A binder to this site on a bacterial anti-sigma factor antagonist had to cover exposed leucine and valine side chains while satisfying the glutamates, serines and glutamine among them. The surface was mostly helical, with a loop along one side, and the binder was a nanobody. All structures and effects on binding were computed, and none was measured in an experiment.

Target sequence: MLVEKRGEVTILAPRHRVDTNNSPEVEKVIQENIGGGEARLVLDFAQVDYVSSAGLRVLLKTAKQIKVGGGRLALCGLNEQIKEVMEVSGFMNILDCYDNLDSSIGAIS

Starting nanobody: EVQLVESGGGLVQAGESLRLSCAASGSISNSYLVGWYRQPPGKQREGVAAILNGEMLLYAESVKGRFAISKANAKNTVYLQMNSLRPEDTAVYYCKVNLGTTHYWGQGTQVTVSS

In silico complex, binder last:
């Protein structure tokens, strides 16, 4: 998983799948990068083609943790299938989603 | 290649129940997402309920506690049990199945709930 910083924004870019097998590692990397303060985190899904229920649970947990800490979380680059999951569940109302990386960085900077 | 046929719609009174069925012409046991959408009169189609990875049940907030989605893999059929129906549930209900990169839609079944 790629980790990048642009100013105060941390960008995490998983690849291929966020599923039962790798969701613990994705969660670990997220935890290492949100610290104890106001996190500004972008999760870039441009290279992700699949999210399982385990992956979705990690995303929701992350959003809650960042909100409690006073930070900001944005997602970007969701493909049509993953976006559909977010829409059916109403999670688009909880998770701030943007078309691309630049838009998401702009929104939470 | 997969055909979906919905049934079970109709006219009912508020507070009553309906059960929708969606029969698939092929296996849906390995679907990524299978579920129900609805299009209310004059509005955009919206998600109602779905099964993610055959295990996680997802519901729109407006139907939680009233609707229940289920799947019978042996029958290649998806069900939507709709209880405590309200006039705002009036819509054409569509079954949808995502298999790999291909999305299959049914033709829809009308549900009308009178007050």
């Amino acid at each position: 998983m790629l980790v990048e910083k642009r100013g105060e924004v941390t960008i995490l870019a998983p690849r291929h799948r966020v599923d039962t097998n790798n969701s613990p590692e994705v969660e670990k990397v997220i935890q290492e990068n949100i610290g104890g303060g106001e996190a500004r985190l972008v999760l870039d899904f441009a290279q992700v083609d699949y999210v399982s229920s385990a992956g979705l649970r990690v995303l929701l947990k992350t959003a809650k943790q960042i909100k409690v800490g006073g930070g900001r979380l944005a997602l970007c680059g969701l493909n049509e299938q993953i976006k559909e999951v977010m829409e059916v569940s109403g999670f688009m109302n909880i998770l701030d989603c943007y078309d691309n990386l630049d838009s998401s960085i702009g929104a939470i900077s | 290649e997969v055909q979906l046929v919905e049934s079970g719609g109709g006219l009912v009174q508020a507070g009553e129940s309906l059960r929708l069925s969606c029969a698939a012409s092929g296996s849906i046991s390995n679907s990524y997402l299978v579920g129900w959408y609805r299009q209310p009169p004059g509005k955009q189609r919206e998600g109602v309920a779905a099964i993610l990875n055959g295990e996680m049940l997802l519901y729109a907030e407006s139907v939680k506690g009233r609707f229940a989605i289920s799947k019978a893999n042996a029958k290649n059929t998806v069900y939507l049990q709709m209880n405590s129906l309200r006039p705002e549930d009036t819509a054409v209900y569509y079954c949808k199945v995502n298999l790999g990169t291909t999305h299959y839609w049914g033709q829809g079944t009308q549900v009308t709930v009178s007050s």

Residues are numbered sequentially along each chain, not by an antibody scheme. In the starting complex, the nanobody's CDR1 lay across target Y50, Q81, E84 and V85, and its CDR2 reached from the Y50 loop over S53 and L56 to S89. Target E84 formed a salt bridge with binder K96 and hydrogen bonds with binder Y37 and N98. Each step was compared with the working design, the best one up to that point.

In the first step, S31A+L52F+T101S was predicted to weaken binding greatly. Binder L52 in CDR2 had packed against target S53, L56 and V85, whereas S31 in CDR1 and T101 in CDR3 had no stable contacts. The variant could not be placed reliably on the target, and the loss could not be assigned to any one substitution.

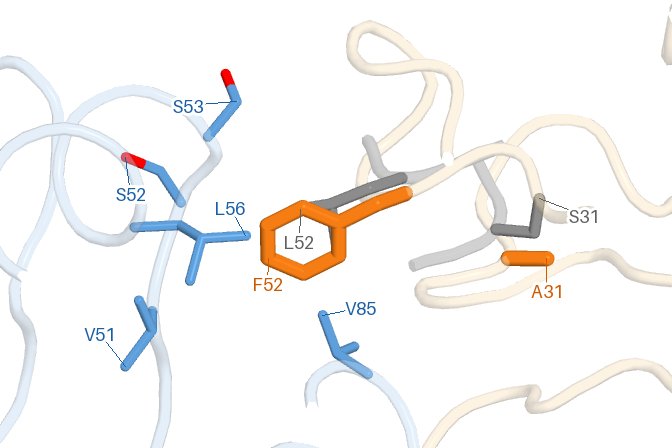
L52F and S31A are shown with target V51, S52, S53, L56 and V85, with old side chains in gray, new ones in orange and target residues in blue. Only one of the repeated predictions is pictured each time, with dashes for its possible hydrogen bonds; the text follows the consensus of the predictions, so the two can differ.

With S29A+S31A+T101S+T102G, predicted affinity decreased sharply. None of these CDR1 and CDR3 residues had touched the target consistently, so contacts did not explain the result. The binding mode became uncertain, possibly because smaller side chains loosened the loops.

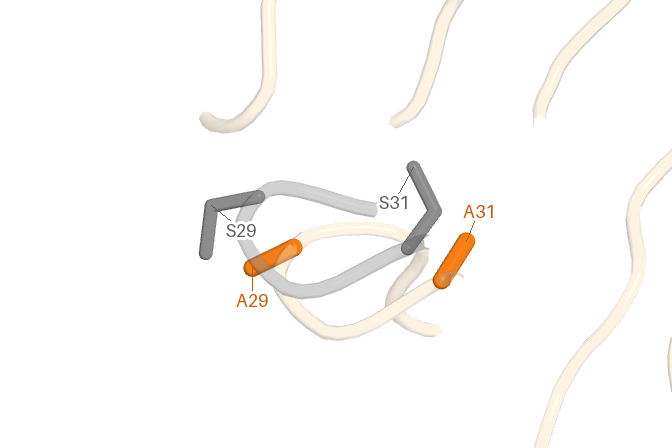
S29A and S31A are shown, with no target residue near enough to draw.

L33S+E55V+L58S+N98D was expected to hurt badly. Binder L33 had rested on target E84 and V85, and L58 on S89, while E55 and N98 had hydrogen-bonded to target S53 and E84, respectively. No dependable complex emerged. The loss of nonpolar surface and the arrival of an aspartate beside a target glutamate were both plausible causes.

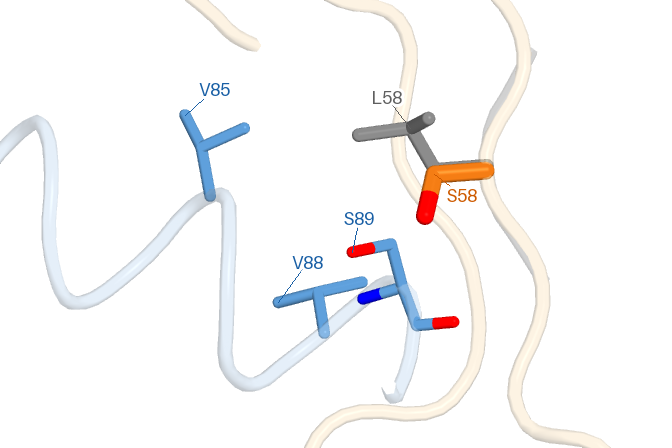
L58S is laid onto the earlier design's pose beside target V85, V88 and S89.

The single substitution H103F caused a large decrease in predicted affinity. This CDR3 histidine had only grazed target Q81 and E84. Phenylalanine kept a ring but removed its hydrogen-bonding nitrogens, and the variant had no well-defined position on the target. Such marginal contacts did little to explain the size of the effect.

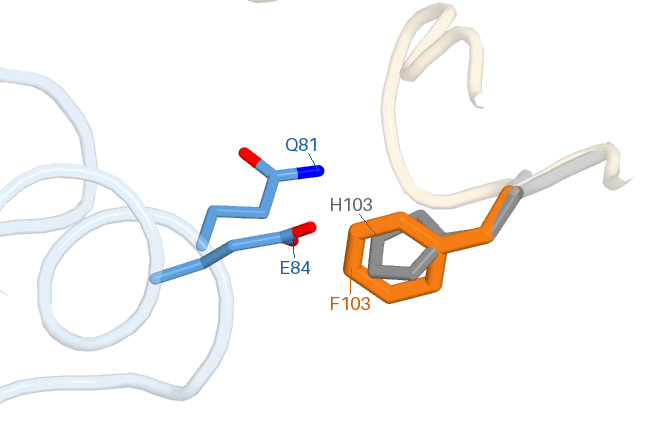
H103F appears with target Q81 and E84.

L58N was predicted to weaken binding severely. The CDR2 leucine had packed against target S89, next to the nonpolar V88, and the asparagine variant yielded no trustworthy pose. Because the two side chains are similar in size, the result suggested that position 58 needed hydrophobic character.

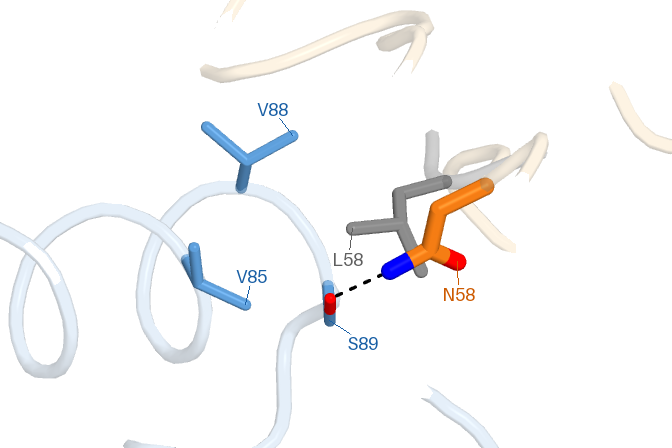
L58N appears with target V85, V88 and S89.

After Y32H, predicted affinity decreased steeply. Binder Y32 in CDR1 had lain against target Y50, Q81 and V85 and hydrogen-bonded to the backbone of V51. The new contacts were unresolved, but the shorter, more polar histidine probably could not both fill that space and reach the backbone.

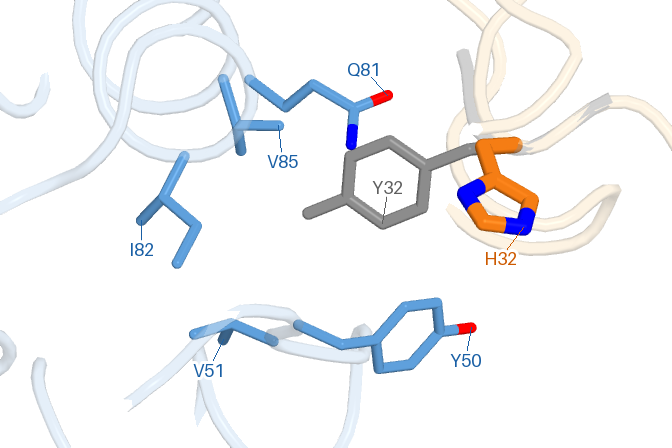
Y32H is overlaid on the earlier design's pose among target Y50, V51, Q81, I82 and V85.

Y32P+N98G+G100Y was expected to hurt considerably. It removed the ring and hydroxyl of binder Y32 and the N98 amide that bonded to target E84, and it added bulk where G100 had brushed target Q81. Proline may also have distorted CDR1. The complex was poorly defined, and these effects could not be separated.

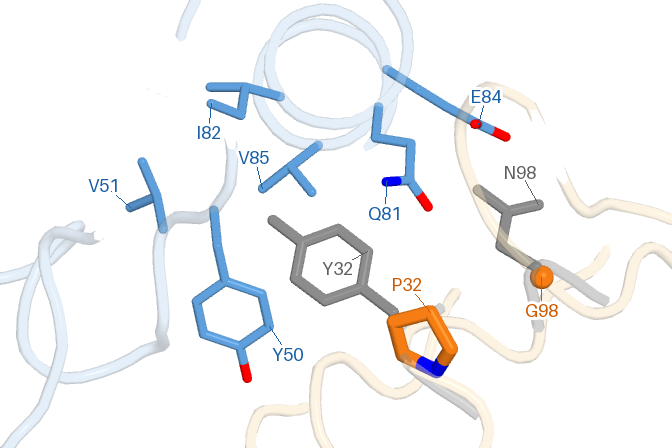
Y32P and N98G are laid onto the earlier design's pose with target Y50, V51, Q81, I82, E84 and V85.

For L58F+Y59L+G100K, predicted affinity decreased. Binder L58 had contacted target S89, while Y59 had skimmed V88 and S89 and G100 had skimmed Q81. The substitutions moved an aromatic ring along CDR2 and put a positive charge in CDR3, but without a reliable pose the cause remained unclear.

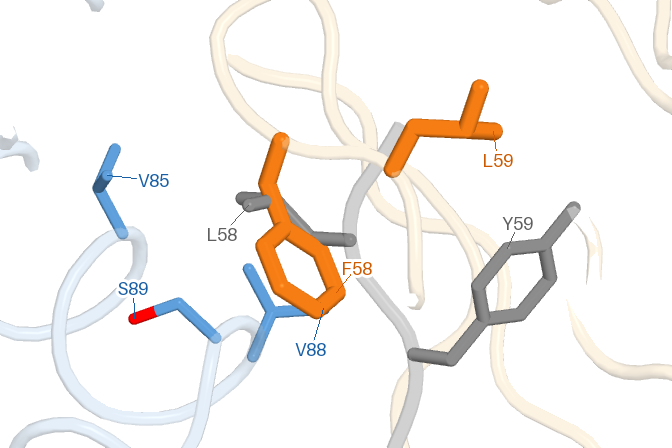
L58F and Y59L are shown beside target V85, V88 and S89.

S31A+T101S+T102G+H103K was predicted to weaken binding substantially. Among the replaced residues, only H103 had reached the target, lightly, at Q81 and E84. Lysine could in principle pair with a glutamate there, but no convincing complex supported such a bridge.

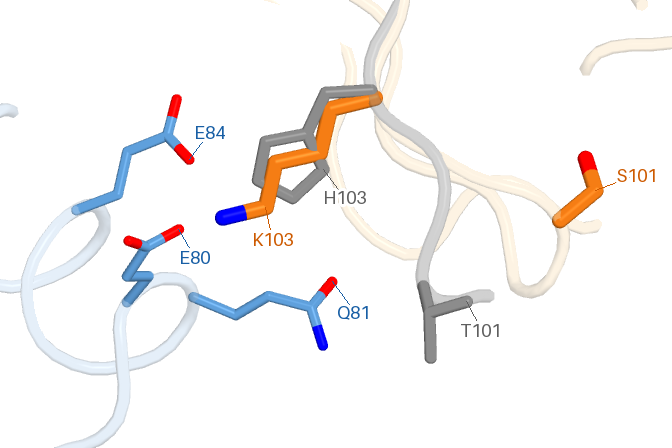
H103K and T101S are overlaid on the earlier design's pose near target E80, Q81 and E84.

L52W was expected to hurt greatly. The leucine had fitted against target S53, L56 and V85, and the tryptophan variant found no settled orientation. As the side chain remained hydrophobic, the bulk of its fused rings was the likely difficulty.

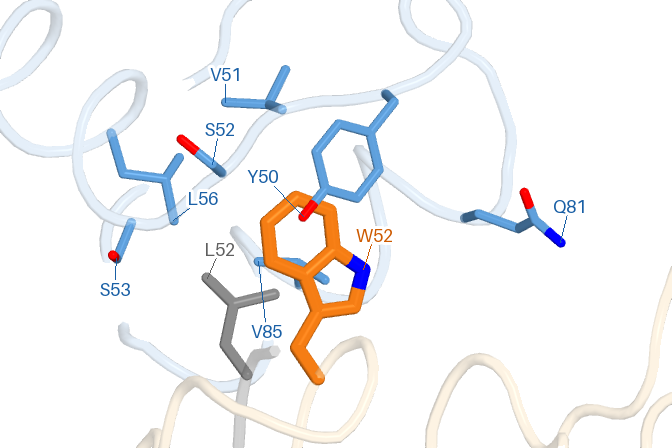
L52W is shown among target Y50, V51, S52, S53, L56, Q81 and V85.

S29A+S31A+L99W+H103K decreased predicted affinity. Binder S29, S31 and L99 had made no lasting contacts, and H103 only slight ones with target Q81 and E84. Added bulk and charge may have reshaped CDR3, although the variant's placement was too uncertain to show this.

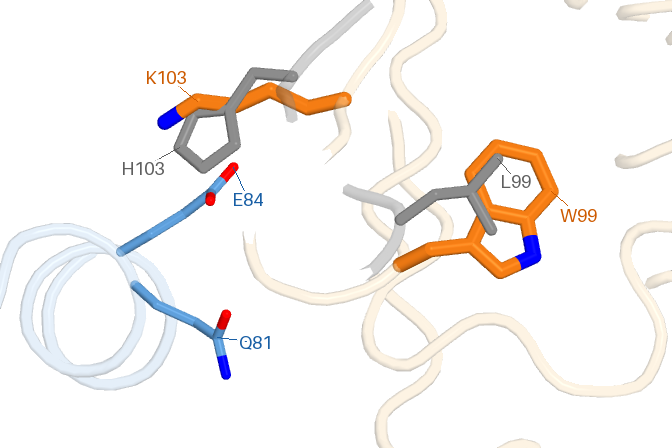
H103K and L99W appear with target Q81 and E84.

With Y32N+L52D+Y59G, binding was predicted to weaken drastically. Binder Y32 and L52 had both packed against target V85, and Y59 had lightly touched V88 and S89. No credible pose was obtained, and the smaller replacements, one of them charged, presumably covered these valines poorly. The starting nanobody remained the working design.

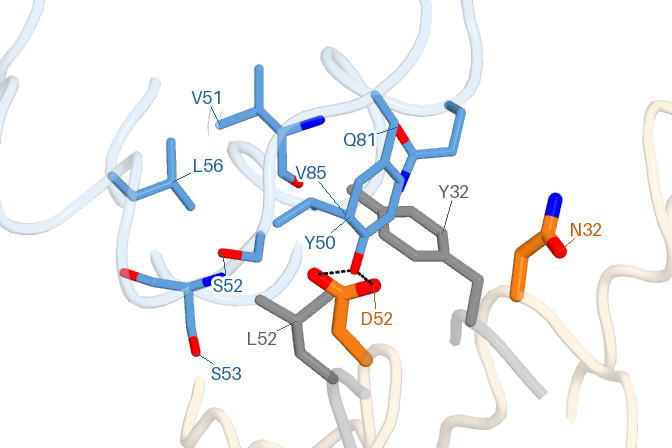
L52D and Y32N are shown with target Y50, V51, S52, S53, L56, Q81 and V85.

The single substitution V34I was predicted to strengthen binding, and it entered the working design. Neither valine nor isoleucine at this CDR1 position kept any steady contact with the target, so the interface offered no direct explanation. The extra carbon may have improved packing within the nanobody and steadied the loop carrying Y32.

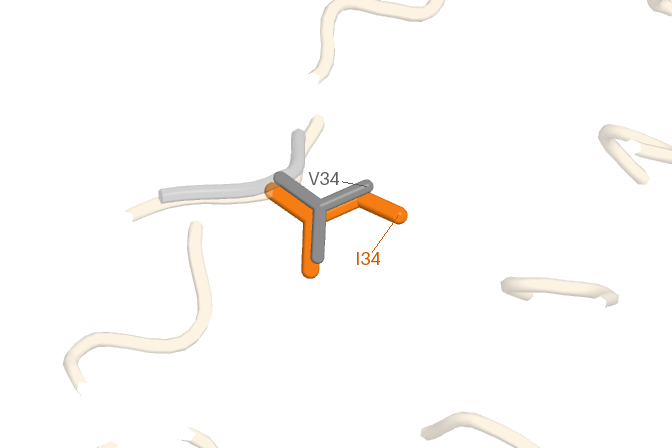
V34I is shown, with no target residue close enough to include.

Y32L+L52R+K96R was expected to hurt severely and was not retained. In the working design, Y32 bonded to the backbone of target V51, L52 lay against S53 and V85, and K96 formed the salt bridge to E84. The variant's pose was unreliable. Leucine lacked the tyrosine hydroxyl, arginine at 52 probably brought charge to a nonpolar patch, and arginine at 96 may have altered the bridge's geometry.

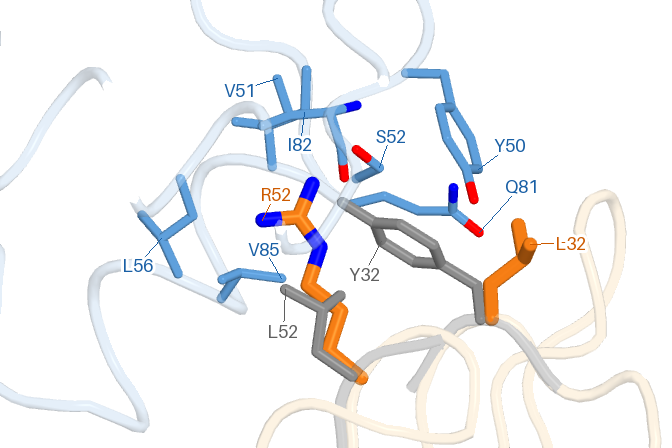
L52R and Y32L are laid onto the earlier design's pose with target Y50, V51, S52, L56, Q81, I82 and V85.

With L58F+G100L+H103F, predicted affinity increased, and all three substitutions were carried forward. Binder F58 kept the contact with target S89 and extended to L56 and V88. In CDR3, glancing contacts gave way to packing, with L100 against target Y50 and F103 against E80 and Q81. Elsewhere, binder L33 reached target V88, and N98 packed against Q81 and hydrogen-bonded to its backbone. In exchange, binder Y32, Y37 and E55 stopped packing against target Q81, V88 and S53, respectively.

Broader nonpolar coverage plausibly accounted for the gain. However, H103F alone and L58F with other partners had been expected to hurt, so the benefit seemed to depend on this combination or on the presence of I34.

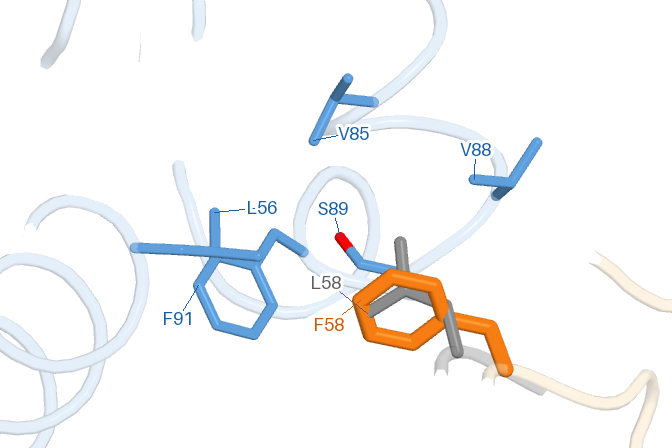
L58F is shown with target L56, V85, V88, S89 and F91.

S29A+L33V+L52F+G54N was expected to help and was kept. Binder F52 preserved the leucine's contacts with target S53 and V85 and added S52 and L56. The shorter V33 still touched target E84 but gave up V85 and V88, while positions 29 and 54 had no stable contacts before or after. L52F had also been part of the unfavorable first step. Shortening residue 33 may have made room for the ring, but no variant isolated that effect.

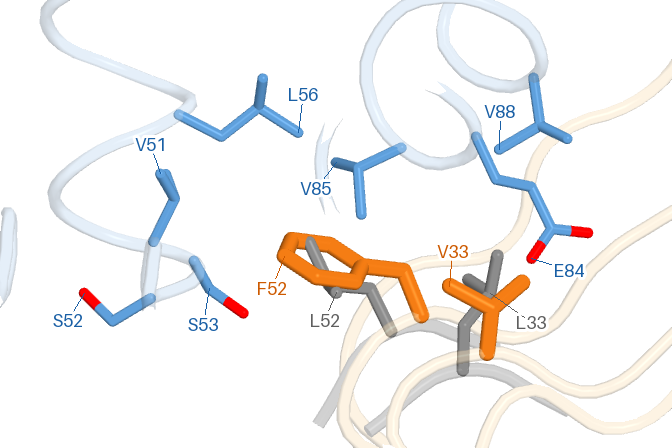
L52F and L33V appear with target V51, S52, S53, L56, E84, V85 and V88.

The best design overall carried S29A+L33V+V34I+L52F+G54N+L58F+G100L+H103F. Its interface was modelled with confidence, and its predicted affinity was far above that of the starting nanobody.

Final nanobody: EVQLVESGGGLVQAGESLRLSCAASGSIANSYVIGWYRQPPGKQREGVAAIFNNEMLFYAESVKGRFAISKANAKNTVYLQMNSLRPEDTAVYYCKVNLLTTFYWGQGTQVTVSS

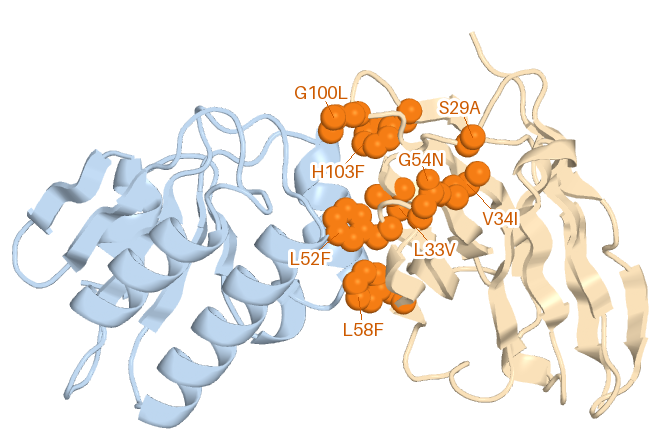
The whole final complex is shown with the target in pale blue, the binder in pale orange and the side chains that differ from the start as orange spheres.

Taken together, the predictions favored a binder that kept its polar anchors and widened the hydrophobic packing around them. The anchors were tyrosine at 32, bonded to the backbone of target V51; Y37, K96 and N98, offering hydrogen bonds and positive charge to target E84; and N53 and E55, bonded to target Y50 and S53. The favored packing came from phenylalanines at 52 and 58 over target L56, V85 and V88, leucine at 100 against Y50, and phenylalanine at 103 against E80 and Q81. These four were favored only within combinations, and with isoleucine at 34 behind the interface. The predictions argued against histidine at 32, a polar side chain such as asparagine at 58, tryptophan at 52, and phenylalanine at 103 on its own. Less directly, because the evidence came from combined substitutions, they also disfavored other replacements of Y32, charge at 52, 100 or 103, and changes to the lysine and asparagine that held target E84.